The target was an Asp23/Gls24 family protein from Pseudonocardiaceae, possibly a single domain of it. Its binding site spanned two helical segments and the neighbouring loops and strands.

Target sequence: MTAGATPDDPGLLAEAIANEVLGHPAVVRLDGGAFGALATHLPGRKVAGVRVTELGEPVEIGVVLRLTGSLPAVTGDLRTRVRAIAGDVPVHVEVTDVDTGEVPSEVDGTAPGTPEQPGKRVG

The binder was an antibody Fv, numbered sequentially along each chain, with this starting sequence: VH: QVQLQQSGPRLVRPSQTLSLTCAISGDSKIFLVSTWSWIRQSPSRGLEWLGRTTVLVPSLNDYAVSVKSRITVNPDTSRNQFTLQLNSVTPEDTALYYCARHNNLERGSYLAYWGQGTLVTVSS VL: QSALTQPASVSGSPGQSITISCTGTSSDIGGYDAVSWYQQHPDKAPKVLLYDVSKRPSGVSSRFSGSKSGNTASLTISGLQAEDQADYHCSSVDGFGIYVFGGGTKLTVL

Predicted structure:
């Protein structure tokens, strides 16, 4: 095993970060934000929700988190894991939404067998 | 297209260390960016997840509580392989051992690709 | 003693539907949607059928469907076929990122 191995390009780094973040049990998904601005673009594809511009520069991630336990503890853990991959760089975690796991509606969720009007969703 | 080829001994004596290797064929970049696990299966316990490694960050490896004091999973980037080391085995460690690759494209990580399995017997 | 509880066996006739349950706790199935189901034929490695409760990987028949309610996840196989005779395993992830499996269910197609 090569000690201190860091990915040799921003694309590989972004993919490794996405893999680690998506493996966290509190993460529902990566989220690229408005117009997909929070992303790393690769030939023929992109890594949504992970922005790596150059090696050694700050890393940004966008996530939707499950509402379980302490959100500050989850974001702290995510930051630690991403720094373990990206090196000693600033890591910015944007929580773009929180998923409560309940029926997502400001007019309440669905009741079994009861017709309901569509409402805004939390999600 | 990921293929996992397992190797290692089929008989281990009690109190010794069980060591298995999982070699990954294909692009070494896939090995580097993915998460890899060891799982075992026995008639009495069914499938049992043992631990995982994320190759670039072995300091963040996670292990099942039941084996945490005895297990190490080590990636080897020069050979595109990772190993299971389980210390101080007993006959209760007799099982069919699998390596597997986590799906790294979607939340809720599942074990997408599995090795062929290695039956390890722990006995005198 | 597996972390998730499945029935030891189920059976059905060709063309029928069957459901296999997988019960955990609020710390795994109840708290997270990382439920997966694996099919295992004799002498073969497990093969994933469903992930994230109900999603199917490419190539898996729509006869396999999944759901969860509270701490119990379910795999439903519709239009049962002889080749569905196999062992079925559920898995989930707890809040520490630890994978847990059920004890497995043997499906017999009569």
């Amino acid at each position: 095993m090569t000690a201190g191995a860091t990915p040799d390009d921003p694309g590989l780094l972004a993919e490794a970060i996405a893999n680690e973040v998506l493996g966290h049990p509190a993460v529902v998904r990566l989220d690229g934000g408005a117009f997909g601005a929070l992303a790393t673009h690769l030939p023929g594809r992109k890594v949504a929700g992970v922005r790596v511009t150059e090696l050694g520069e700050p890393v940004e991630i966008g996530v939707v988190l499950r509402l379980t336990g302490s959100l500050p503890a989850v974001t702290g853990d995510l930051r630690t894991r991403v720094r373990a991959i990206a090196g000693d760089v600033p890591v910015h975690v944007e929580v773009t939404d929180v998923d409560t796991g309940e029926v997502p509606s400001e007019v309440d969720g669905t009741a079994p067998g009861t017709p309901e009007q569509p409402g805004k969703r939390v999600g | 297209q990921v293929q996992l080829q397992q190797s290692g001994p089929r008989l281990v004596r009690p109190s010794q260390t069980l060591s298995l290797t999982c070699a990954i064929s294909g692009d070494s970049k896939i090995f580097l960016v993915s998460t890899w696990s060891w799982i075992r299966q026995s008639p009495s316990r069914g499938l049992e997840w043992l631990g995982r490694t994320t190759v670039l960050v072995p300091s963040l490896n996670d292990y099942a509580v039941s084996v945490k004091s005895r297990i190490t999973v080590n990636p080897d980037t020069s050979r595109n392989q990772f190993t299971l080391q389980l210390n101080s085995v007993t006959p209760e460690d007799t099982a069919l051992y699998y390596c597997a690759r986590h799906n790294n494209l979607e939340r809720g990580s599942y074990l997408a690709y599995w090795g062929q399995g290695t039956l390890v017997t722990v006995s005198s | 003693q597996s972390a998730l509880t499945q029935p030891a066996s189920v059976s059905g006739s060709p063309g029928q539907s069957i459901t296999i349950s997988c019960t955990g706790t609020s710390s795994d199935i109840g708290g997270y949607d990382a439920v997966s189901w694996y099919q295992q034929h004799p002498d073969k490695a497990p093969k994933v059928l469903l992930y994230d409760v109900s999603k199917r990987p490419s190539g898996v028949s729509s006869r396999f469907s999944g759901s969860k309610s509270g701490n119990t996840a379910s795999l439903t196989i519709s239009g049962l076929q002889a080749e569905d005779q196999a062992d079925y395993h559920c898995s989930s992830v707890d809040g520490f990122g630890i994978y847990v499996f059920g004890g497995g269910t043997k499906l017999t197609v009569l």

All structures and effects below came from comparing computer predictions, not from measurements.

At the start, heavy CDR-H1 lay along the target helix bearing Leu12, Glu15, Ala16 and Asn19. CDR-H2 reached target Glu20 and the other helix, at Arg81, Ala84 and Ile85. CDR-H3 met target Asn19, Val27 and Val28, while the light chain covered target Pro25, Arg66 and Thr68.

Round 1 introduced heavy p.Leu60Gln in CDR-H2, and predicted affinity decreased sharply. Leucine had rested against target Arg81 and Ala84, whereas glutamine only grazed these residues and Glu20, and the binder shifted position. A polar amide was probably a poor partner for the alanine methyl group and the aliphatic stem of arginine. Leucine was retained.

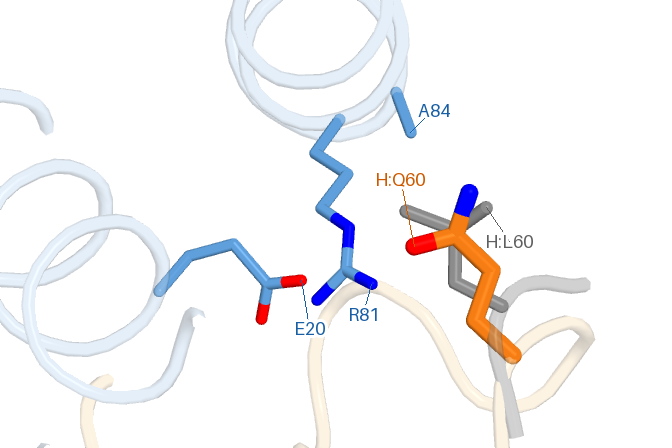
Heavy p.Leu60Gln, with the old side chain in gray, the new one in orange, and target Glu20, Arg81 and Ala84 in blue. Here and below, any dashes link polar atoms that lie close in one sampled model; only those that persist from model to model count as bonds in the text.

In round 2, heavy p.Ser109Asn in CDR-H3 increased predicted affinity. Serine had made no consistent contact, but asparagine lay against target Gly23 and hydrogen-bonded to its backbone. Glycine leaves its main chain accessible, and the longer side chain presumably closed the gap. Heavy Leu60 also gained contact with target Glu20. This variant became the parent sequence, the best so far and the basis for further mutation.

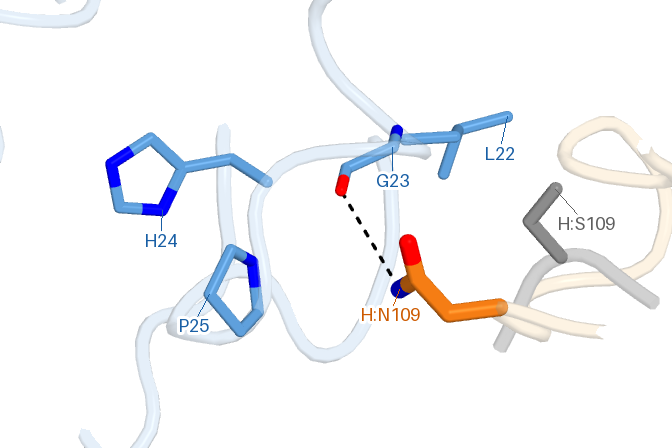
Heavy p.Ser109Asn beside target Leu22, Gly23, His24 and Pro25.

Heavy p.Leu105Tyr, in CDR-H3, was predicted to be tolerated in round 3. Leucine had touched target Ala18 and Asn19, while tyrosine kept only Asn19. The binder moved, and heavy Asn104 lost its hydrogen bond to the target Asn19 backbone. The contacts did not explain why these losses carried no cost. Like every merely tolerated mutation, this one was not carried forward.

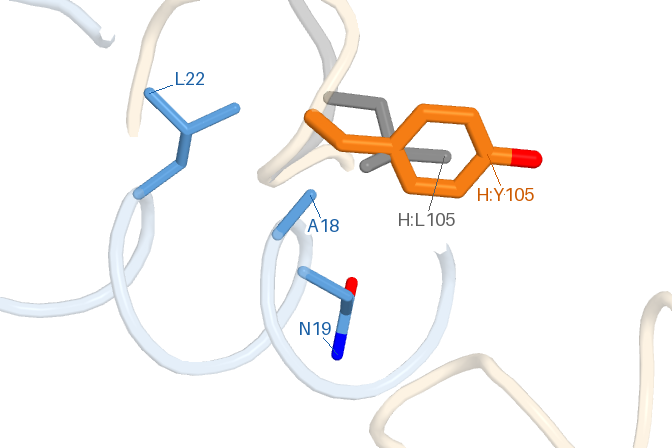
Heavy p.Leu105Tyr with target Ala18, Asn19 and Leu22.

Round 4 tested heavy p.Val57Ala in CDR-H2, which was predicted to be advantageous. Both side chains sat against target Ala84 and Ile85, so no new contact accounted for the gain. A lone methyl group may have fitted this helix surface more comfortably than branched valine. The mutation joined heavy Asn109 in the parent sequence.

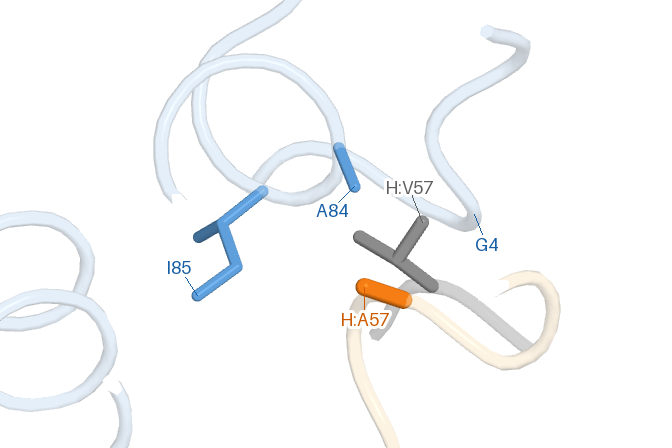
Heavy p.Val57Ala with target Gly4, Ala84 and Ile85.

With heavy p.Glu106Asp in round 5, predicted affinity was essentially unchanged. This CDR-H3 glutamate had only brushed target Leu22, and the shorter aspartate kept the charge without any lasting contact. There was apparently little to lose.

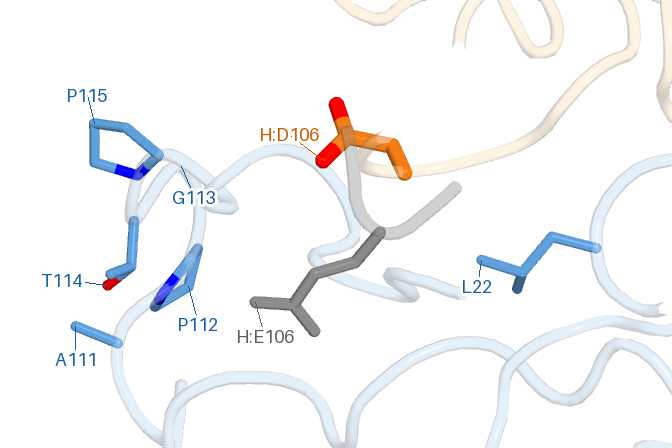
Heavy p.Glu106Asp with target Leu22 and the stretch from Ala111 to Pro115.

Round 6 made heavy p.Lys29Val in CDR-H1, a mutation predicted to be tolerated. Valine leaned on target Leu12 as lysine had, suggesting that either a short branched group or the methylenes of lysine could supply this nonpolar contact.

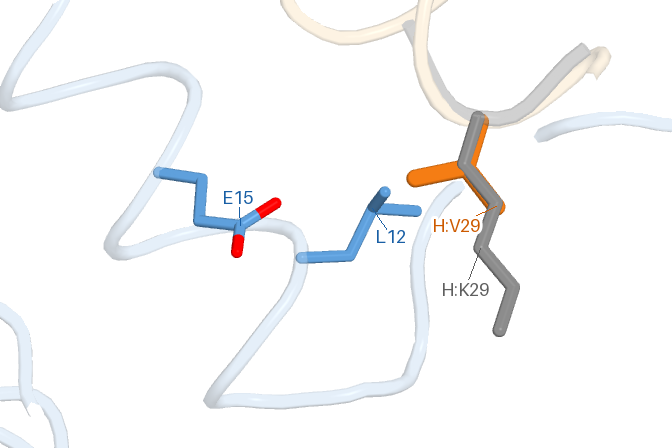
Heavy p.Lys29Val near target Leu12 and Glu15.

In round 7, heavy p.Asn109Gln left predicted affinity about level. In the model of the current parent sequence, this CDR-H3 asparagine touched target Gly23 without the hydrogen bond seen earlier. Glutamine made both the contact and the bond to the backbone, so that bond alone seemed to add little.

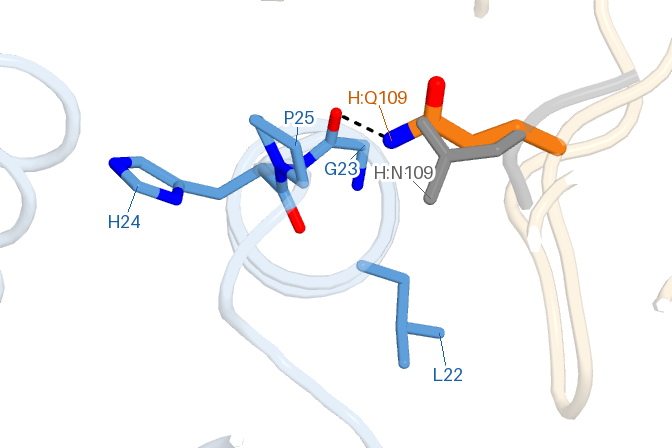
Heavy p.Asn109Gln alongside target Leu22 through Pro25.

Heavy p.Ala57Thr was predicted to be damaging in round 8. Threonine still met target Ala84 and Ile85, and contacts even appeared elsewhere, including hydrogen bonds from heavy Arg107 and Gly108 to the target backbone at Val27 and Leu22. Threonine and valine both branch at the beta carbon, and both ranked below alanine, which suggested limited room at this CDR-H2 position. Alanine stayed.

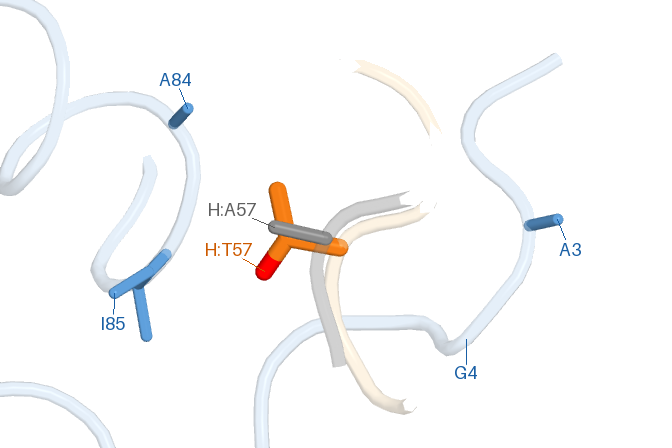
Heavy p.Ala57Thr with target Ala3, Gly4, Ala84 and Ile85.

Round 9 brought heavy p.Leu56Ile in CDR-H2, with no appreciable change in predicted affinity. Leucine had contacted target Pro7. Isoleucine added target Ala16 and Ile85 as the binder repositioned, but touching more of this nonpolar patch gave no net benefit.

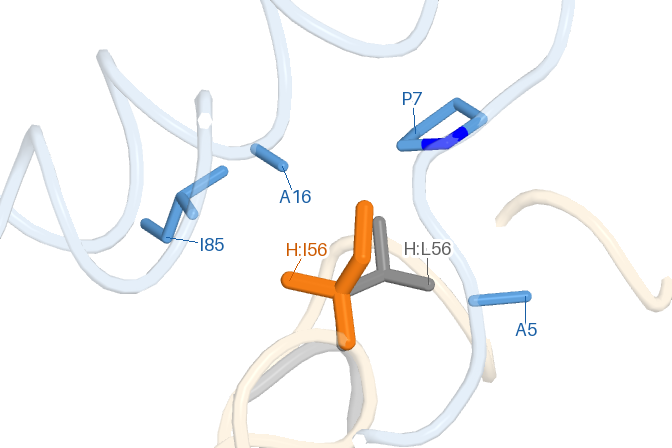
Heavy p.Leu56Ile among target Ala5, Pro7, Ala16 and Ile85.

In round 10, light p.Pro57Val in CDR-L2 was predicted to be neutral. Although the binder's placement changed, neither residue consistently reached the target, which probably explained why the proline ring was dispensable.

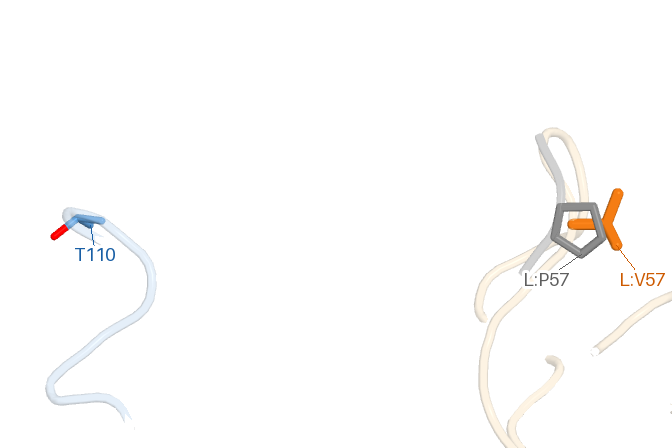
Light p.Pro57Val with target Thr110.

Round 11 combined heavy p.Asn109Val + light p.Lys55Glu, and predicted affinity held steady. Valine preserved the contact with target Gly23, though its side chain cannot form hydrogen bonds. Light position 55, in CDR-L2, stayed off the target with either charge, and heavy Thr35 lost its hydrogen bond to target Asn19. The result fitted the idea that packing mattered more than polarity at heavy position 109, although the two mutations could have offset each other.

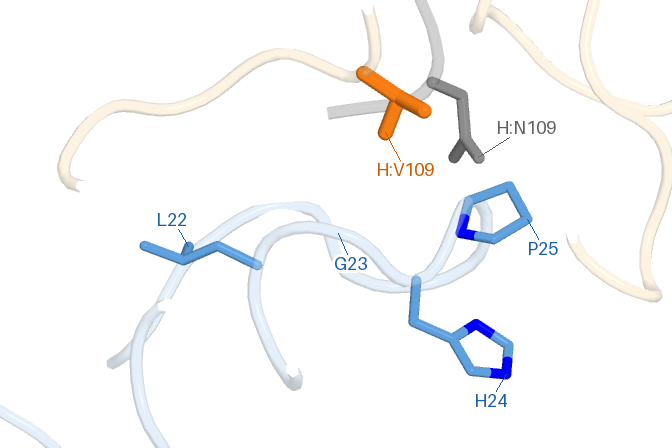
Heavy p.Asn109Val beside target Leu22, Gly23, His24 and Pro25.

The pair heavy p.Thr35Val + p.Leu56Phe was predicted to be tolerated in round 12. In CDR-H1, valine replaced threonine's hydrogen bond to target Asn19 with simple packing. In CDR-H2, the larger phenylalanine kept target Pro7 and extended to Ala16, Glu20 and Ile85. Target Glu20 gained a salt bridge to heavy Arg52 but lost its hydrogen bond to heavy Thr54, so gains and losses may have balanced.

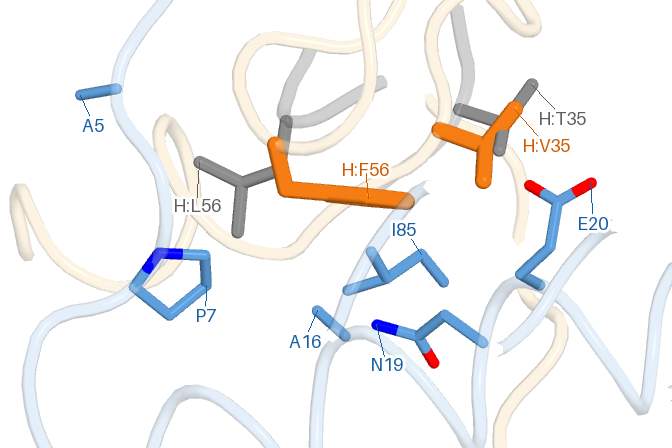
Heavy p.Thr35Val + p.Leu56Phe with target Pro7, Ala16, Asn19, Glu20 and Ile85.

Light p.Arg56His, in round 13, made little difference to predicted affinity. Neither side chain had a stable target partner, so the length and charge of this CDR-L2 arginine appeared unimportant to the interface.

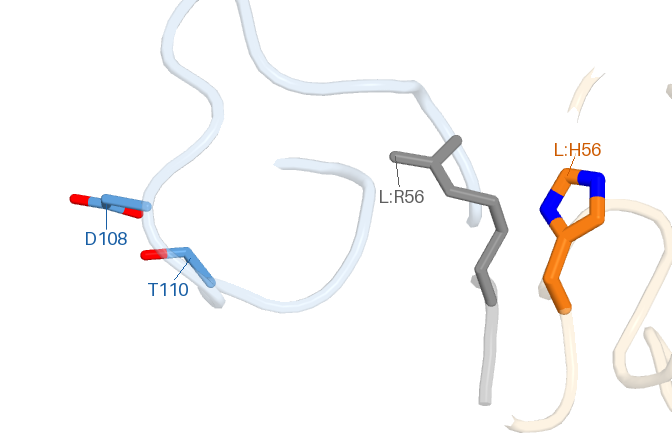
Light p.Arg56His with target Asp108 and Thr110.

Round 14 paired heavy p.Thr35Ile + p.Asn103Pro, and predicted affinity increased. Isoleucine gave up threonine's hydrogen bond to target Asn19 and settled against Glu20. Proline in CDR-H3, like the asparagine before it, only skimmed target Asn19. Elsewhere, heavy Arg52 formed a salt bridge with target Glu20, heavy Thr54 reached target Ile85, and the backbone of heavy Leu105 hydrogen-bonded to target Asn19. The bulkier isoleucine may have improved the fit, or proline may have stiffened its loop, but neither was tested alone. Both entered the parent sequence.

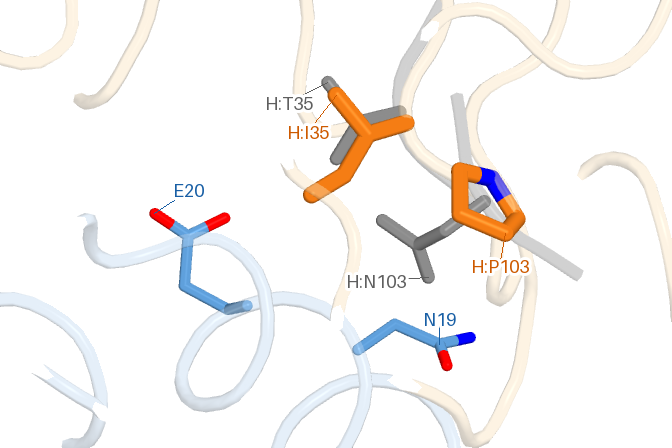
Heavy p.Thr35Ile + p.Asn103Pro near target Asn19 and Glu20.

In round 15, heavy p.Arg107Ser in CDR-H3 was predicted to be tolerated. Arginine had hydrogen-bonded to the target backbone at Pro25 and Val27 and rested on Val28. The much smaller serine bonded to the Val28 backbone instead, suggesting that this stretch could accept polar partners of very different lengths.

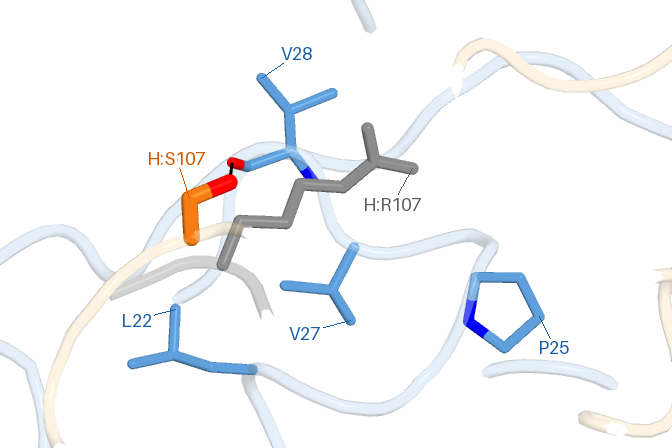
Heavy p.Arg107Ser with target Leu22, Pro25, Val27 and Val28.

Heavy p.Val33Tyr + p.Arg52Gly, in round 16, was predicted to be severely damaging. In CDR-H1, valine had nestled against target Leu12, Glu15 and Ala16, with its backbone hydrogen-bonded to Asn19. In CDR-H2, arginine had paired with target Glu20, despite lying near the positive charge of target Arg81. The variant could not be placed reliably on the target, so its contacts were unknown. Tyrosine may have crowded the helix, while glycine removed a charged partner and may have loosened its loop. Their effects could not be separated, and neither was kept.

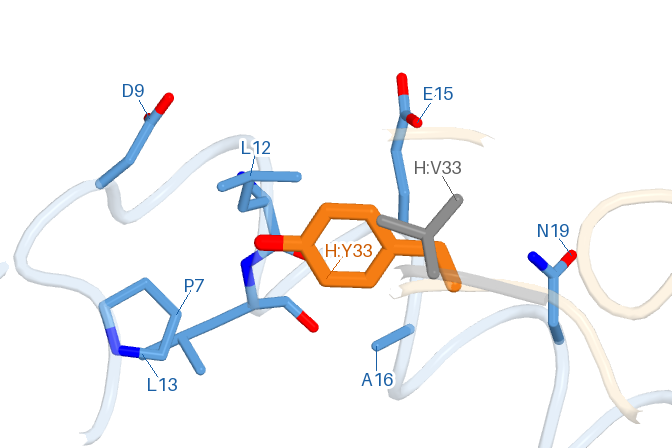
Heavy p.Val33Tyr, overlaid on the parent sequence's pose, with target Leu12, Leu13, Glu15, Ala16 and Asn19.

The best design overall was that of round 14, carrying heavy p.Thr35Ile + p.Val57Ala + p.Asn103Pro + p.Ser109Asn and an unchanged light chain. Its predicted affinity ranked far above that of the start, and its interface was modelled with confidence.

Final sequence: VH: QVQLQQSGPRLVRPSQTLSLTCAISGDSKIFLVSIWSWIRQSPSRGLEWLGRTTVLAPSLNDYAVSVKSRITVNPDTSRNQFTLQLNSVTPEDTALYYCARHPNLERGNYLAYWGQGTLVTVSS VL: QSALTQPASVSGSPGQSITISCTGTSSDIGGYDAVSWYQQHPDKAPKVLLYDVSKRPSGVSSRFSGSKSGNTASLTISGLQAEDQADYHCSSVDGFGIYVFGGGTKLTVL

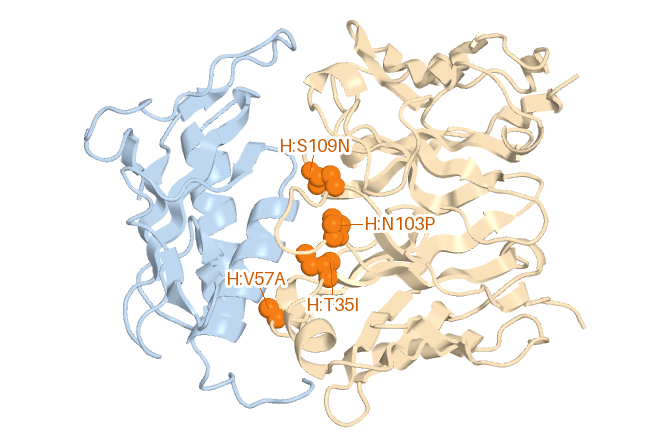
The final complex, with the target in pale blue, the binder in pale orange, and side chains that differ from the start as orange spheres.

Overall, the predictions favored close nonpolar contact with the target helix bearing Arg81, Ala84 and Ile85, through a small alanine at heavy 57 and leucine at heavy 60. At heavy 109 they favored a side chain able to reach target Gly23, with asparagine, glutamine and apparently valine all serving. Around target Asn19 and Glu20, they preferred heavy Ile35 and Pro103 as a pair, in an interface that also featured heavy Val33 against the helix, a salt bridge from heavy Arg52, and hydrogen bonds from heavy Thr54 and Asn104. Light Tyr32 and Val93 covered target Pro25, and light Asp33 paired with target Arg66, though none of these three was varied.

The substitutions tried at heavy 29, 56 and 105 to 107, and at light 55 to 57, offered no predicted gain. The choices to avoid, according to the predictions, were a beta-branched residue at heavy 57, polar glutamine at heavy 60, and bulky tyrosine at heavy 33 combined with glycine at heavy 52.